An antibody Fv against a PARP-type domain-containing protein

The starting design is an antibody Fv whose heavy and light chains both rest on a PARP-type domain-containing protein from Lachnospiraceae, possibly just one domain of it. All structures and binding effects described here are predicted by computation, and none has been measured. Residues are numbered sequentially along each chain.

Target sequence: MIELTDKKKKSLLEKYKERHGGCAICPGCKEYIRGSDELADVEYIKTKRGTEVFLHRGCFEKVWR

Starting design: VH: QVQLVQSGAEVKKPGASVKVSCKAFGYTFTFRKMHWVRQAPGQGLEWVGWINLSSGKTNYAQKFQGRVTMTRDTSISTAYMELSRLRSDDTAVYYCARDLIGETHELIWGQGTMVTVSS VL: DIQMTQSPSSVSASVGDRVTIACRASESVKYDLNWYQQRPGKAPQLLIYAASHLVSGVPSRFSGSGSGTDFTLTINSLQPEDFATYYCQQEYYNPYTFGGGTKLEIK

Here is the predicted structure of the unmutated complex.
């Protein structure tokens, strides 16, 4: 199992926002993911095609079920 | 339709405590943070802290650390803010605000609760 | 804590004018900058999130720009309902912090 550090997760989120108009939206709750969000509560998923998704941990079941 | 309804105005003496409630209607209460923001008469907005409604975890502005307690009761969709050892400069309107910024775009603030601290 | 500095603290303007309000953060807050409008006796209302994203239902005469430490709210062609106090607020760091506000008054 490979774990992302909070530092790496934050770096990925910041880079993502730069490419997406400053914005990262959780697909589960449809809410903005903030730099102040607890990164242990933010999941990062990169698909086989390279699509990056950030979501709140409690929203994971809503999106993937 | 999402709505936050707060408890009524309070008048307190210095040294007392106040507990303000904020009841949520019309959405799933437990996924996100509830923020508390206050505004002294004629002054700007001041963030007090947040509570994660799912976990109960809190984060308080340093100014309030040791005097504020935020709790919630998920069974009645209600968040609480208790401020202790009140002093006159705690006189303010206290707002709860739901963390629903993003694609949902709803501005979800309670109506405010006036807390007056006077001798 | 991150200090948010708004300028000007007040501005006097006429209906139809263009107004620009500045907000400066003491450290980079990236894009995590909101703008609120507060009319007297009312709770604040969110206008703009993520520096430049307009909340649904907010008139298009409002716009936001900037990133990092320097941010701007612009109101084109002021309307009578726009006379209010405007606050910036960062949410990149805990604790969240607000700017001191800018009161927009009728000239």
């Amino acid at each position: 199992m490979i774990e992302l550090t909070d530092k790496k997760k934050k770096s990925l989120l910041e880079k993502y926002k730069e490419r997406h108009g400053g914005c990262a939206i959780c697909p589960g709750c449809k809410e903005y993911i903030r730099g102040s969000d607890e990164l242990a509560d933010v999941e990062y998923i990169k698909t086989k095609r390279g699509t990056e998704v950030f979501l709140h941990r409690g929203c994971f079941e809503k999106v993937w079920r | 339709q999402v709505q936050l309804v707060q408890s009524g105005a309070e008048v307190k003496k210095p040294g007392a405590s106040v507990k303000v409630s904020c009841k949520a209607f019309g959405y799933t209460f437990t996924f996100r943070k509830m923020h508390w923001v206050r505004q002294a008469p004629g002054q700007g907005l001041e963030w007090v802290g947040w509570i994660n409604l799912s976990s109960g975890k809190t984060n308080y502005a340093q100014k309030f650390q040791g005097r504020v307690t935020m709790t919630r009761d998920t069974s009645i969709s209600t968040a609480y803010m208790e401020l202790s050892r009140l002093r006159s400069d705690d006189t303010a309107v206290y707002y709860c605000a739901r963390d629903l910024i993003g694609e949902t775009h709803e501005l979800i603030w309670g109506q405010g609760t006036m807390v007056t601290v006077s001798s | 804590d991150i200090q948010m500095t708004q300028s000007p603290s007040s501005v006097s303007a006429s209906v139809g004018d263009r107004v620009t309000i500045a907000c400066r953060a003491s450290e980079s807050v990236k894009y995590d900058l909101n703008w609120y409008q507060q009319r007297p006796g009312k709770a604040p209302q969110l206008l703009i999130y993520a520096a430049s994203h307009l909340v649904s239902g907010v008139p298009s005469r409002f716009s936001g720009s900037g990133s990092g430490t320097d941010f701007t709210l612009t109101i084109n062609s002021l309307q009578p309902e726009d006379f209010a106090t405007y606050y910036c607020q960062q949410e990149y760091y805990n604790p969240y912090t607000f700017g001191g506000g800018t009161k927009l008054e009728i000239k």

The Fv sits mostly on target loops. At the centre, light Glu91 and heavy Asp99 form salt bridges with target Arg34, while the backbones of light Glu91 and Tyr92 hydrogen-bond to target Ser36. On one side, the light chain meets the target helix bearing Glu14, Lys17 and Glu18, and the loop from Gly21 to Cys23. On the other, heavy Arg32, Lys33 and Lys57 pair with target Glu31, Asp37 and Glu38, respectively. Each variant is made from the running best, initially this design, and compared with it.

Heavy Lys33Tyr, in CDR-H1, is predicted to be harmless but brings no gain. The lysine's salt bridge to target Asp37 gives way to a tyrosine that lies against target Glu38 and hydrogen-bonds to its side chain and backbone. Heavy Asn52 also bonds to that glutamate, while heavy Lys57 stops packing against it. The exchanges appear to balance, and the replacement is not kept.

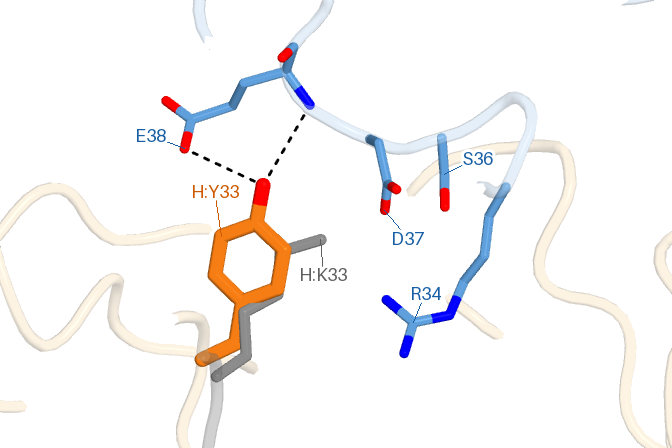
Heavy Lys33Tyr beside target Arg34, Ser36, Asp37 and Glu38, with the old side chain gray, the new one orange and target residues blue. Each close-up shows one of several predicted models, with close polar atoms joined by dashes; a bond that most other predictions lack is treated as absent in the text.

For heavy Asp99Ser, in CDR-H3, the predicted effect is neutral. Aspartate pairs with target Arg34 but also lies near the like charge of target Glu31. Serine hydrogen-bonds to that glutamate instead, and heavy Glu103 loses its backbone bond to target Lys30. Relief from repulsion may offset the lost attractions, and the running best is unchanged.

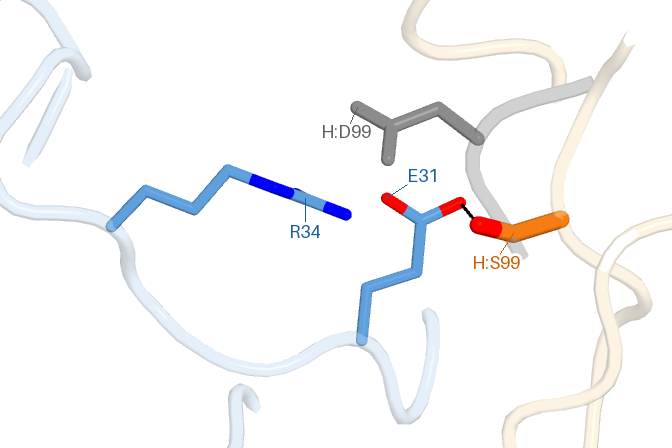
Heavy Asp99Ser near target Glu31 and Arg34, with the old binder laid onto the new pose.

Heavy Glu103Leu together with light Ala50Phe is predicted to be harmful. In the running best, the CDR-H3 glutamate rests against target Lys30, and the CDR-L2 alanine skims target Gly21 to Cys23. The variant cannot be placed reliably, so its contacts are unknown. A phenyl ring might crowd that loop, but either replacement could be responsible, and both are dropped.

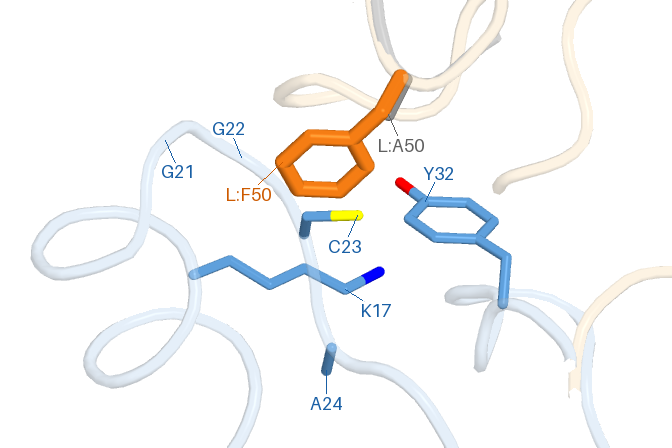
Light Ala50Phe near target Lys17, Gly21 to Ala24 and Tyr32, with the variant laid onto the earlier design's pose.

Heavy Leu100His makes no appreciable difference to predicted binding. Both side chains only brush target Glu31, which may explain why this CDR-H3 position accepts a more polar group. The backbone bond from heavy Glu103 to target Lys30 disappears without evident cost. Leucine stays.

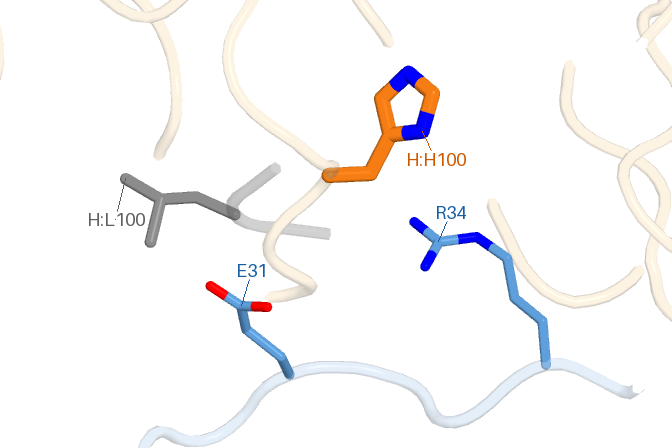
Heavy Leu100His beside target Glu31 and Arg34.

Combining heavy Phe31Trp with heavy Leu100His is predicted to be harmless, without benefit. In CDR-H1, phenylalanine lies against target Gly58 and Lys62, whereas the larger indole meets target Cys29 and His56. The histidine remains at the fringe of the interface. One patch of aromatic packing seems to substitute for another, and neither replacement is kept.

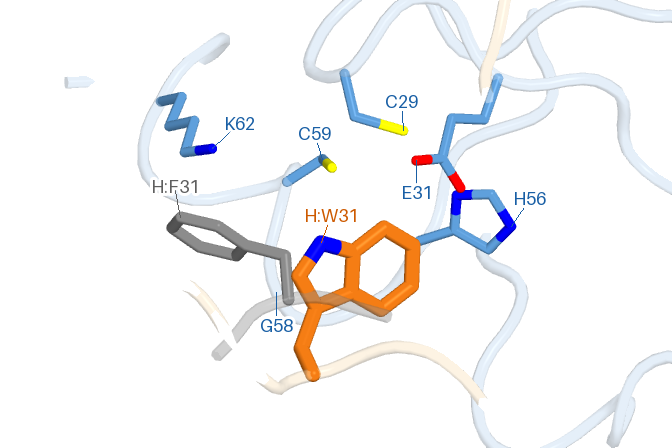
Heavy Phe31Trp among target Cys29, Glu31, His56, Gly58, Cys59 and Lys62.

With light His53Leu, in CDR-L2, the predicted effect is negative. Histidine hydrogen-bonds to the backbone of target Gly21 and rests on target Cys23. Leucine's side chain cannot make that bond, a plausible reason for the decline, although the variant's placement is too uncertain to confirm it. Histidine is retained.

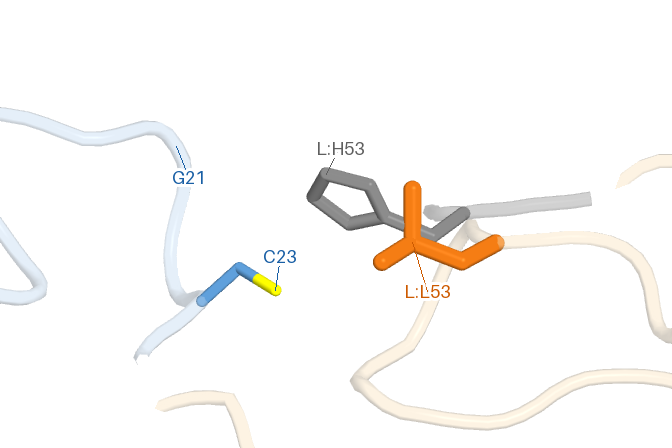
Light His53Leu beside target Gly21 and Cys23.

Heavy Trp50Lys, in CDR-H2, is predicted to be neutral. The tryptophan grazes target Glu38, and the lysine grazes target Ser36 without forming a salt bridge. Positive charge near an acidic patch apparently adds little when it finds no partner, and the starting design remains the running best.

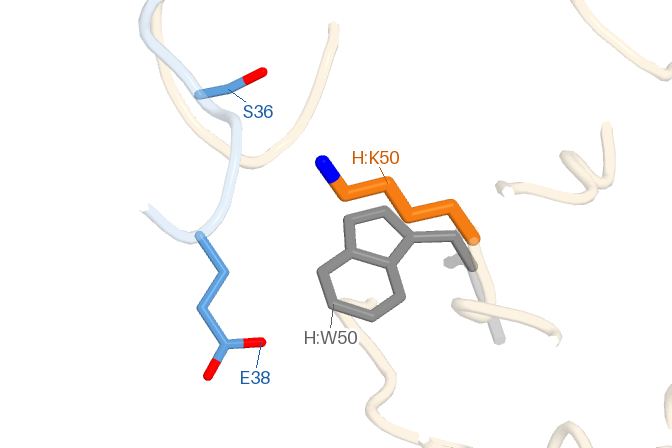
Heavy Trp50Lys near target Ser36 and Glu38.

Light Tyr31Asn with light His53Tyr has a negative predicted effect and is discarded. The original CDR-L1 tyrosine covers target Glu18 and Gly22, next to the histidine's hold on target Gly21 and Cys23. Asparagine offers less packing surface, and tyrosine needs more room than histidine. Either could matter, but there is no dependable model of this complex and neither is tested alone.

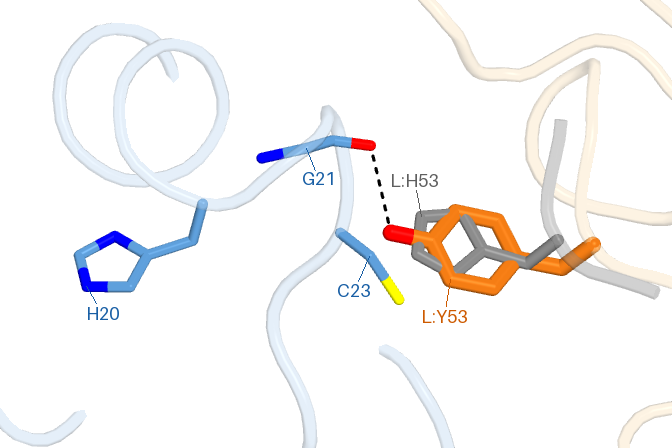
Light His53Tyr beside target His20, Gly21 and Cys23.

Heavy Asp99Asn with light Glu91Asp is predicted to be helpful, and the pair enters the running best. Asparagine gives up the salt bridge to target Arg34 but lies against target Glu31 without charge repulsion. In CDR-L3, the shorter aspartate preserves the salt bridge to target Arg34 and the backbone bonds to target Ser36, adding packing and a hydrogen bond with target Tyr32. Among nearby shifts, heavy His105 bonds to the backbone of target Lys30 and light Tyr96 releases target Ser36. The pair may succeed by fitting one acid closely to the arginine while removing another from an awkward neighbourhood.

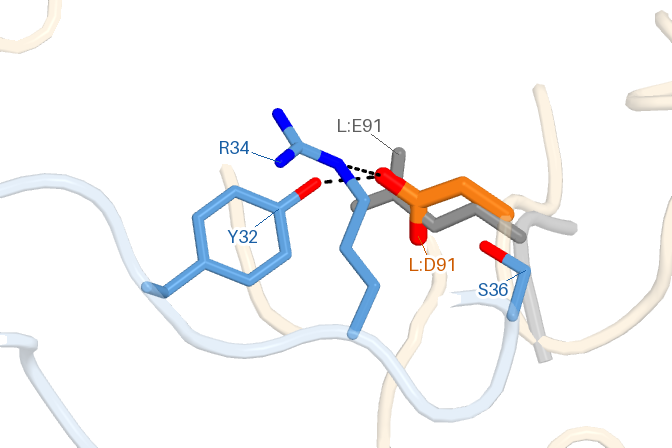
Light Glu91Asp beside target Tyr32, Arg34 and Ser36.

Light Asp32Tyr with light Tyr96Ser is predicted to be very harmful. The CDR-L1 aspartate forms a salt bridge with target Lys17 and hydrogen-bonds to the backbone of target Gly35, while the CDR-L3 tyrosine only skims target Arg34 and Ser36. No trustworthy arrangement emerges for the variant. Exchanging a paired charge for a bulky ring is a likely cost, though the serine may contribute, and both are rejected.

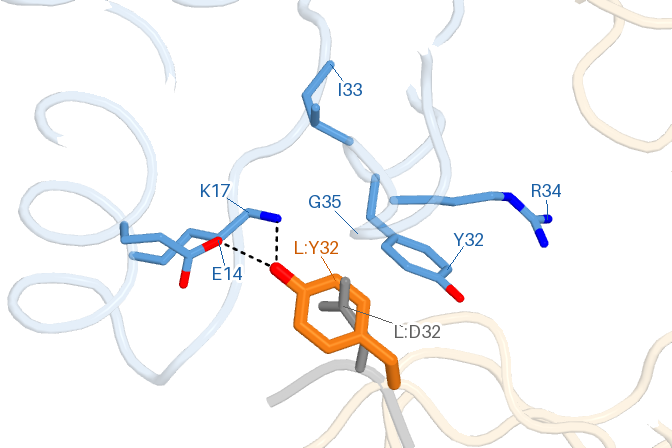
Light Asp32Tyr among target Glu14, Lys17 and Tyr32 to Gly35.

Heavy Asn99Ser leaves predicted binding about level and is not adopted. Packing against target Glu31 becomes a hydrogen bond to it, so either small, neutral side chain seems to suit. Since serine matches asparagine here and matched aspartate earlier, light Glu91Asp probably accounts for much of the paired gain.

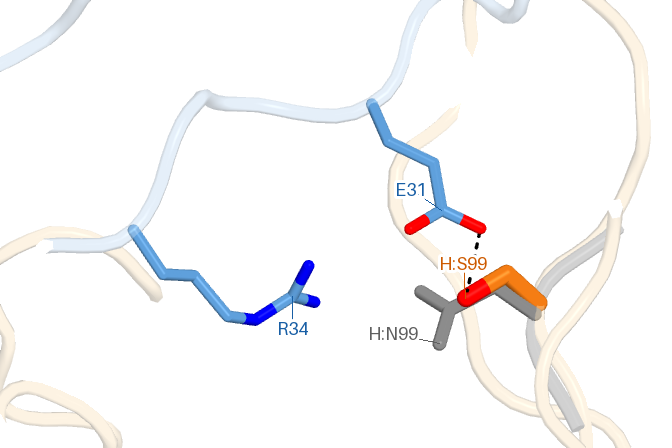
Heavy Asn99Ser near target Glu31 and Arg34.

For heavy Leu100Tyr with light Asp91Gln, the predicted effect is negative. Neither residue at heavy position 100 keeps a steady contact. Glutamine hydrogen-bonds to target Tyr32 and Arg34, but the salt bridge is gone, as are the bonds from this position and light Asn94 to target Ser36. These losses suggest that the central acid matters, although an indirect effect of the tyrosine cannot be excluded. The running best stands.

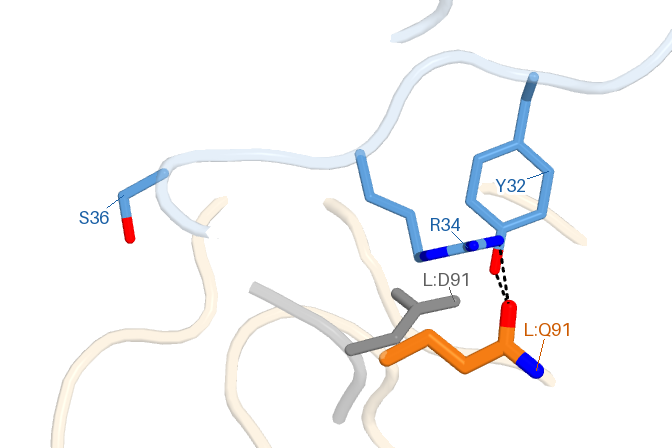
Light Asp91Gln beside target Tyr32, Arg34 and Ser36.

Heavy Lys33Tyr, now made alongside heavy Asn99 and light Asp91, has a positive predicted effect and is carried forward. It again trades the salt bridge to target Asp37 for packing and hydrogen bonds with target Glu38, joined by heavy Asn52. This time heavy Trp50 also settles against the glutamate. That fuller enclosure may explain why a previously neutral replacement helps in this background.

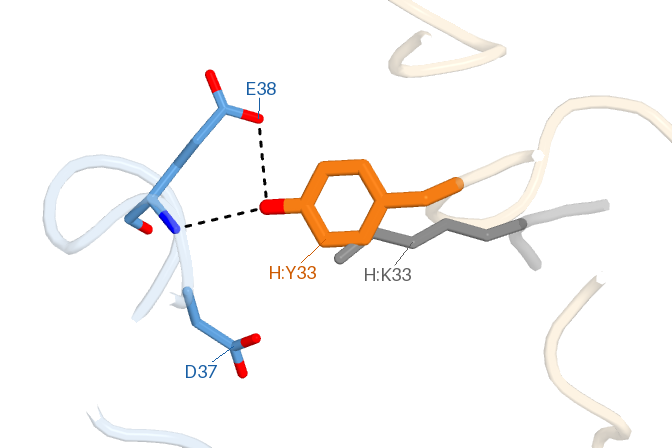
Heavy Lys33Tyr beside target Asp37 and Glu38.

Light Tyr92Arg, in CDR-L3, is predicted to be strongly harmful. Tyrosine spreads across target Lys10, Glu14 and Gly35 and hydrogen-bonds to the glutamate. Arginine makes a salt bridge there and keeps the backbone bond to target Ser36, but loses the packing, while heavy Tyr33 loosens its hold on target Glu38. Complementary charge seems a poor substitute for a fitted ring, and tyrosine stays.

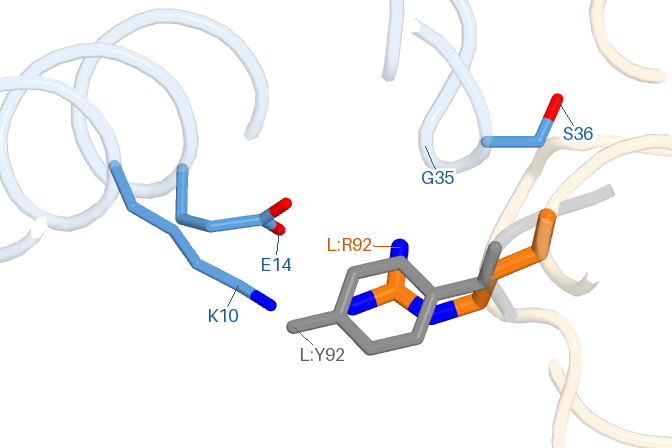
Light Tyr92Arg among target Lys10, Glu14, Gly35 and Ser36.

When light Tyr49Leu accompanies light Tyr92Arg, the predicted effect is again strongly negative. The framework leucine keeps contact with target Tyr32 but exchanges target Cys23 for Arg34. The new arginine pairs with target Glu14, lacking both the ring's packing and the backbone bond to target Ser36. Because arginine alone produces a large decline, the leucine's own effect is unclear. Neither is kept.

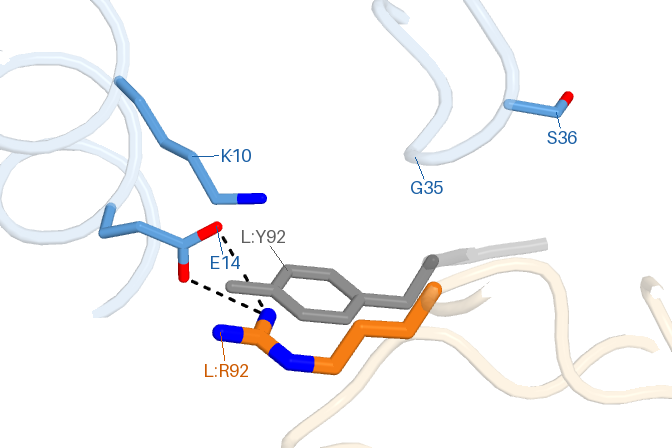
Light Tyr92Arg in the paired variant, with target Lys10, Glu14, Gly35 and Ser36.

Light Ser52Tyr, in CDR-L2, is predicted to be harmful and is set aside. Serine scarcely reaches target Gly21, whereas tyrosine lies against it and hydrogen-bonds to its backbone. The contacts do not explain the decline, a reminder that added contact need not improve a design.

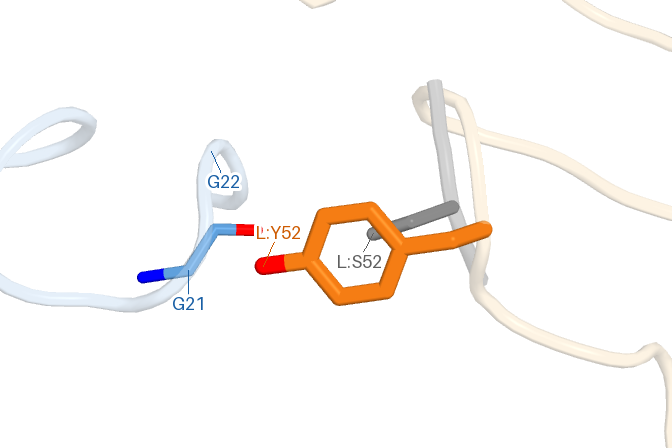
Light Ser52Tyr beside target Gly21 and Gly22.

Heavy Ile101Pro with light Tyr96Leu is predicted to be helpful, and this variant becomes the running best. Proline, like isoleucine, only brushes target Cys29, and leucine gives up a hydrogen bond that the tyrosine makes to target Ser36 in this background. Heavy Asn99 gains a bond to target Arg34, while light Asp91 loses its bond to target Tyr32. The contacts offer no clear explanation. Proline may restrain CDR-H3, or leucine may ease the central fit, but their contributions cannot be separated.

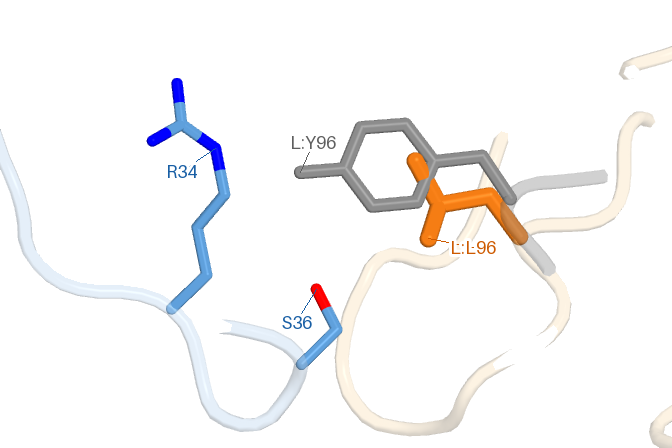
Light Tyr96Leu near target Arg34 and Ser36.

Heavy Asn99Ser, made on this running best, is predicted to be harmless but no improvement. Serine hydrogen-bonds to target Glu31, apparently compensating for asparagine's packing there and its bond to target Arg34. Asparagine is retained.

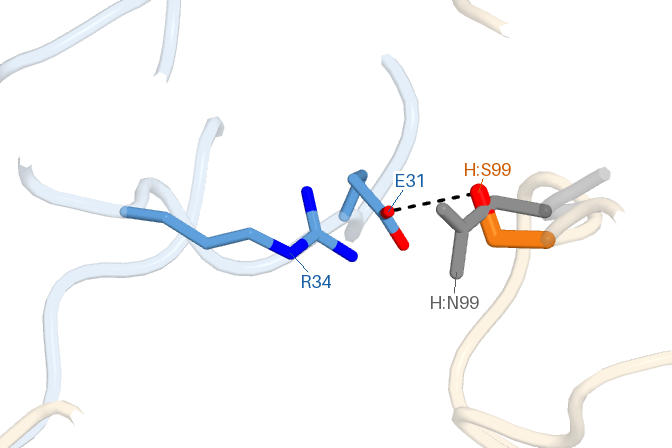
Heavy Asn99Ser beside target Glu31 and Arg34.

The best design overall carries heavy Lys33Tyr, Asp99Asn and Ile101Pro with light Glu91Asp and Tyr96Leu. Its predicted binding is far better than that of the starting design, and its interface is modelled with moderate confidence.

Final design: VH: QVQLVQSGAEVKKPGASVKVSCKAFGYTFTFRYMHWVRQAPGQGLEWVGWINLSSGKTNYAQKFQGRVTMTRDTSISTAYMELSRLRSDDTAVYYCARNLPGETHELIWGQGTMVTVSS VL: DIQMTQSPSSVSASVGDRVTIACRASESVKYDLNWYQQRPGKAPQLLIYAASHLVSGVPSRFSGSGSGTDFTLTINSLQPEDFATYYCQQDYYNPLTFGGGTKLEIK

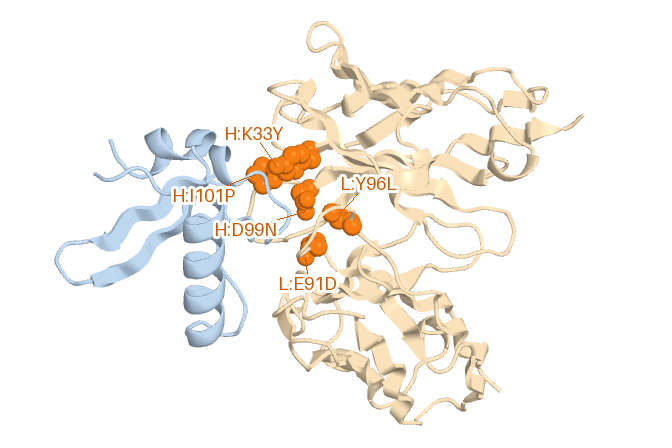
The whole final complex, with the target pale blue, the binder pale orange and side chains that differ from the start as orange spheres.

Against this target, the predictions favor a short acid at light position 91 to pair with target Arg34, and tyrosine at light position 92 to cover target Lys10, Glu14 and Gly35, with both backbones bonded to target Ser36. They also favor keeping light Asp32 opposite target Lys17, and light Tyr31 and His53 along the target's Gly21 to Cys23 loop, though the evidence for light positions 31, 32 and 91 comes from paired replacements. On the heavy side, Tyr33 suits target Glu38 when heavy Trp50 and Asn52 help surround it, and position 99 accepts asparagine or serine. Heavy Pro101 and light Leu96 are favored as a pair, while heavy positions 31, 50 and 100 tolerate some change. The changes to avoid are arginine at light position 92, leucine at light position 53, tyrosine at light position 52 and, less certainly, extra bulk at light position 50 or loss of the light-chain acids that meet target Lys17 and Arg34.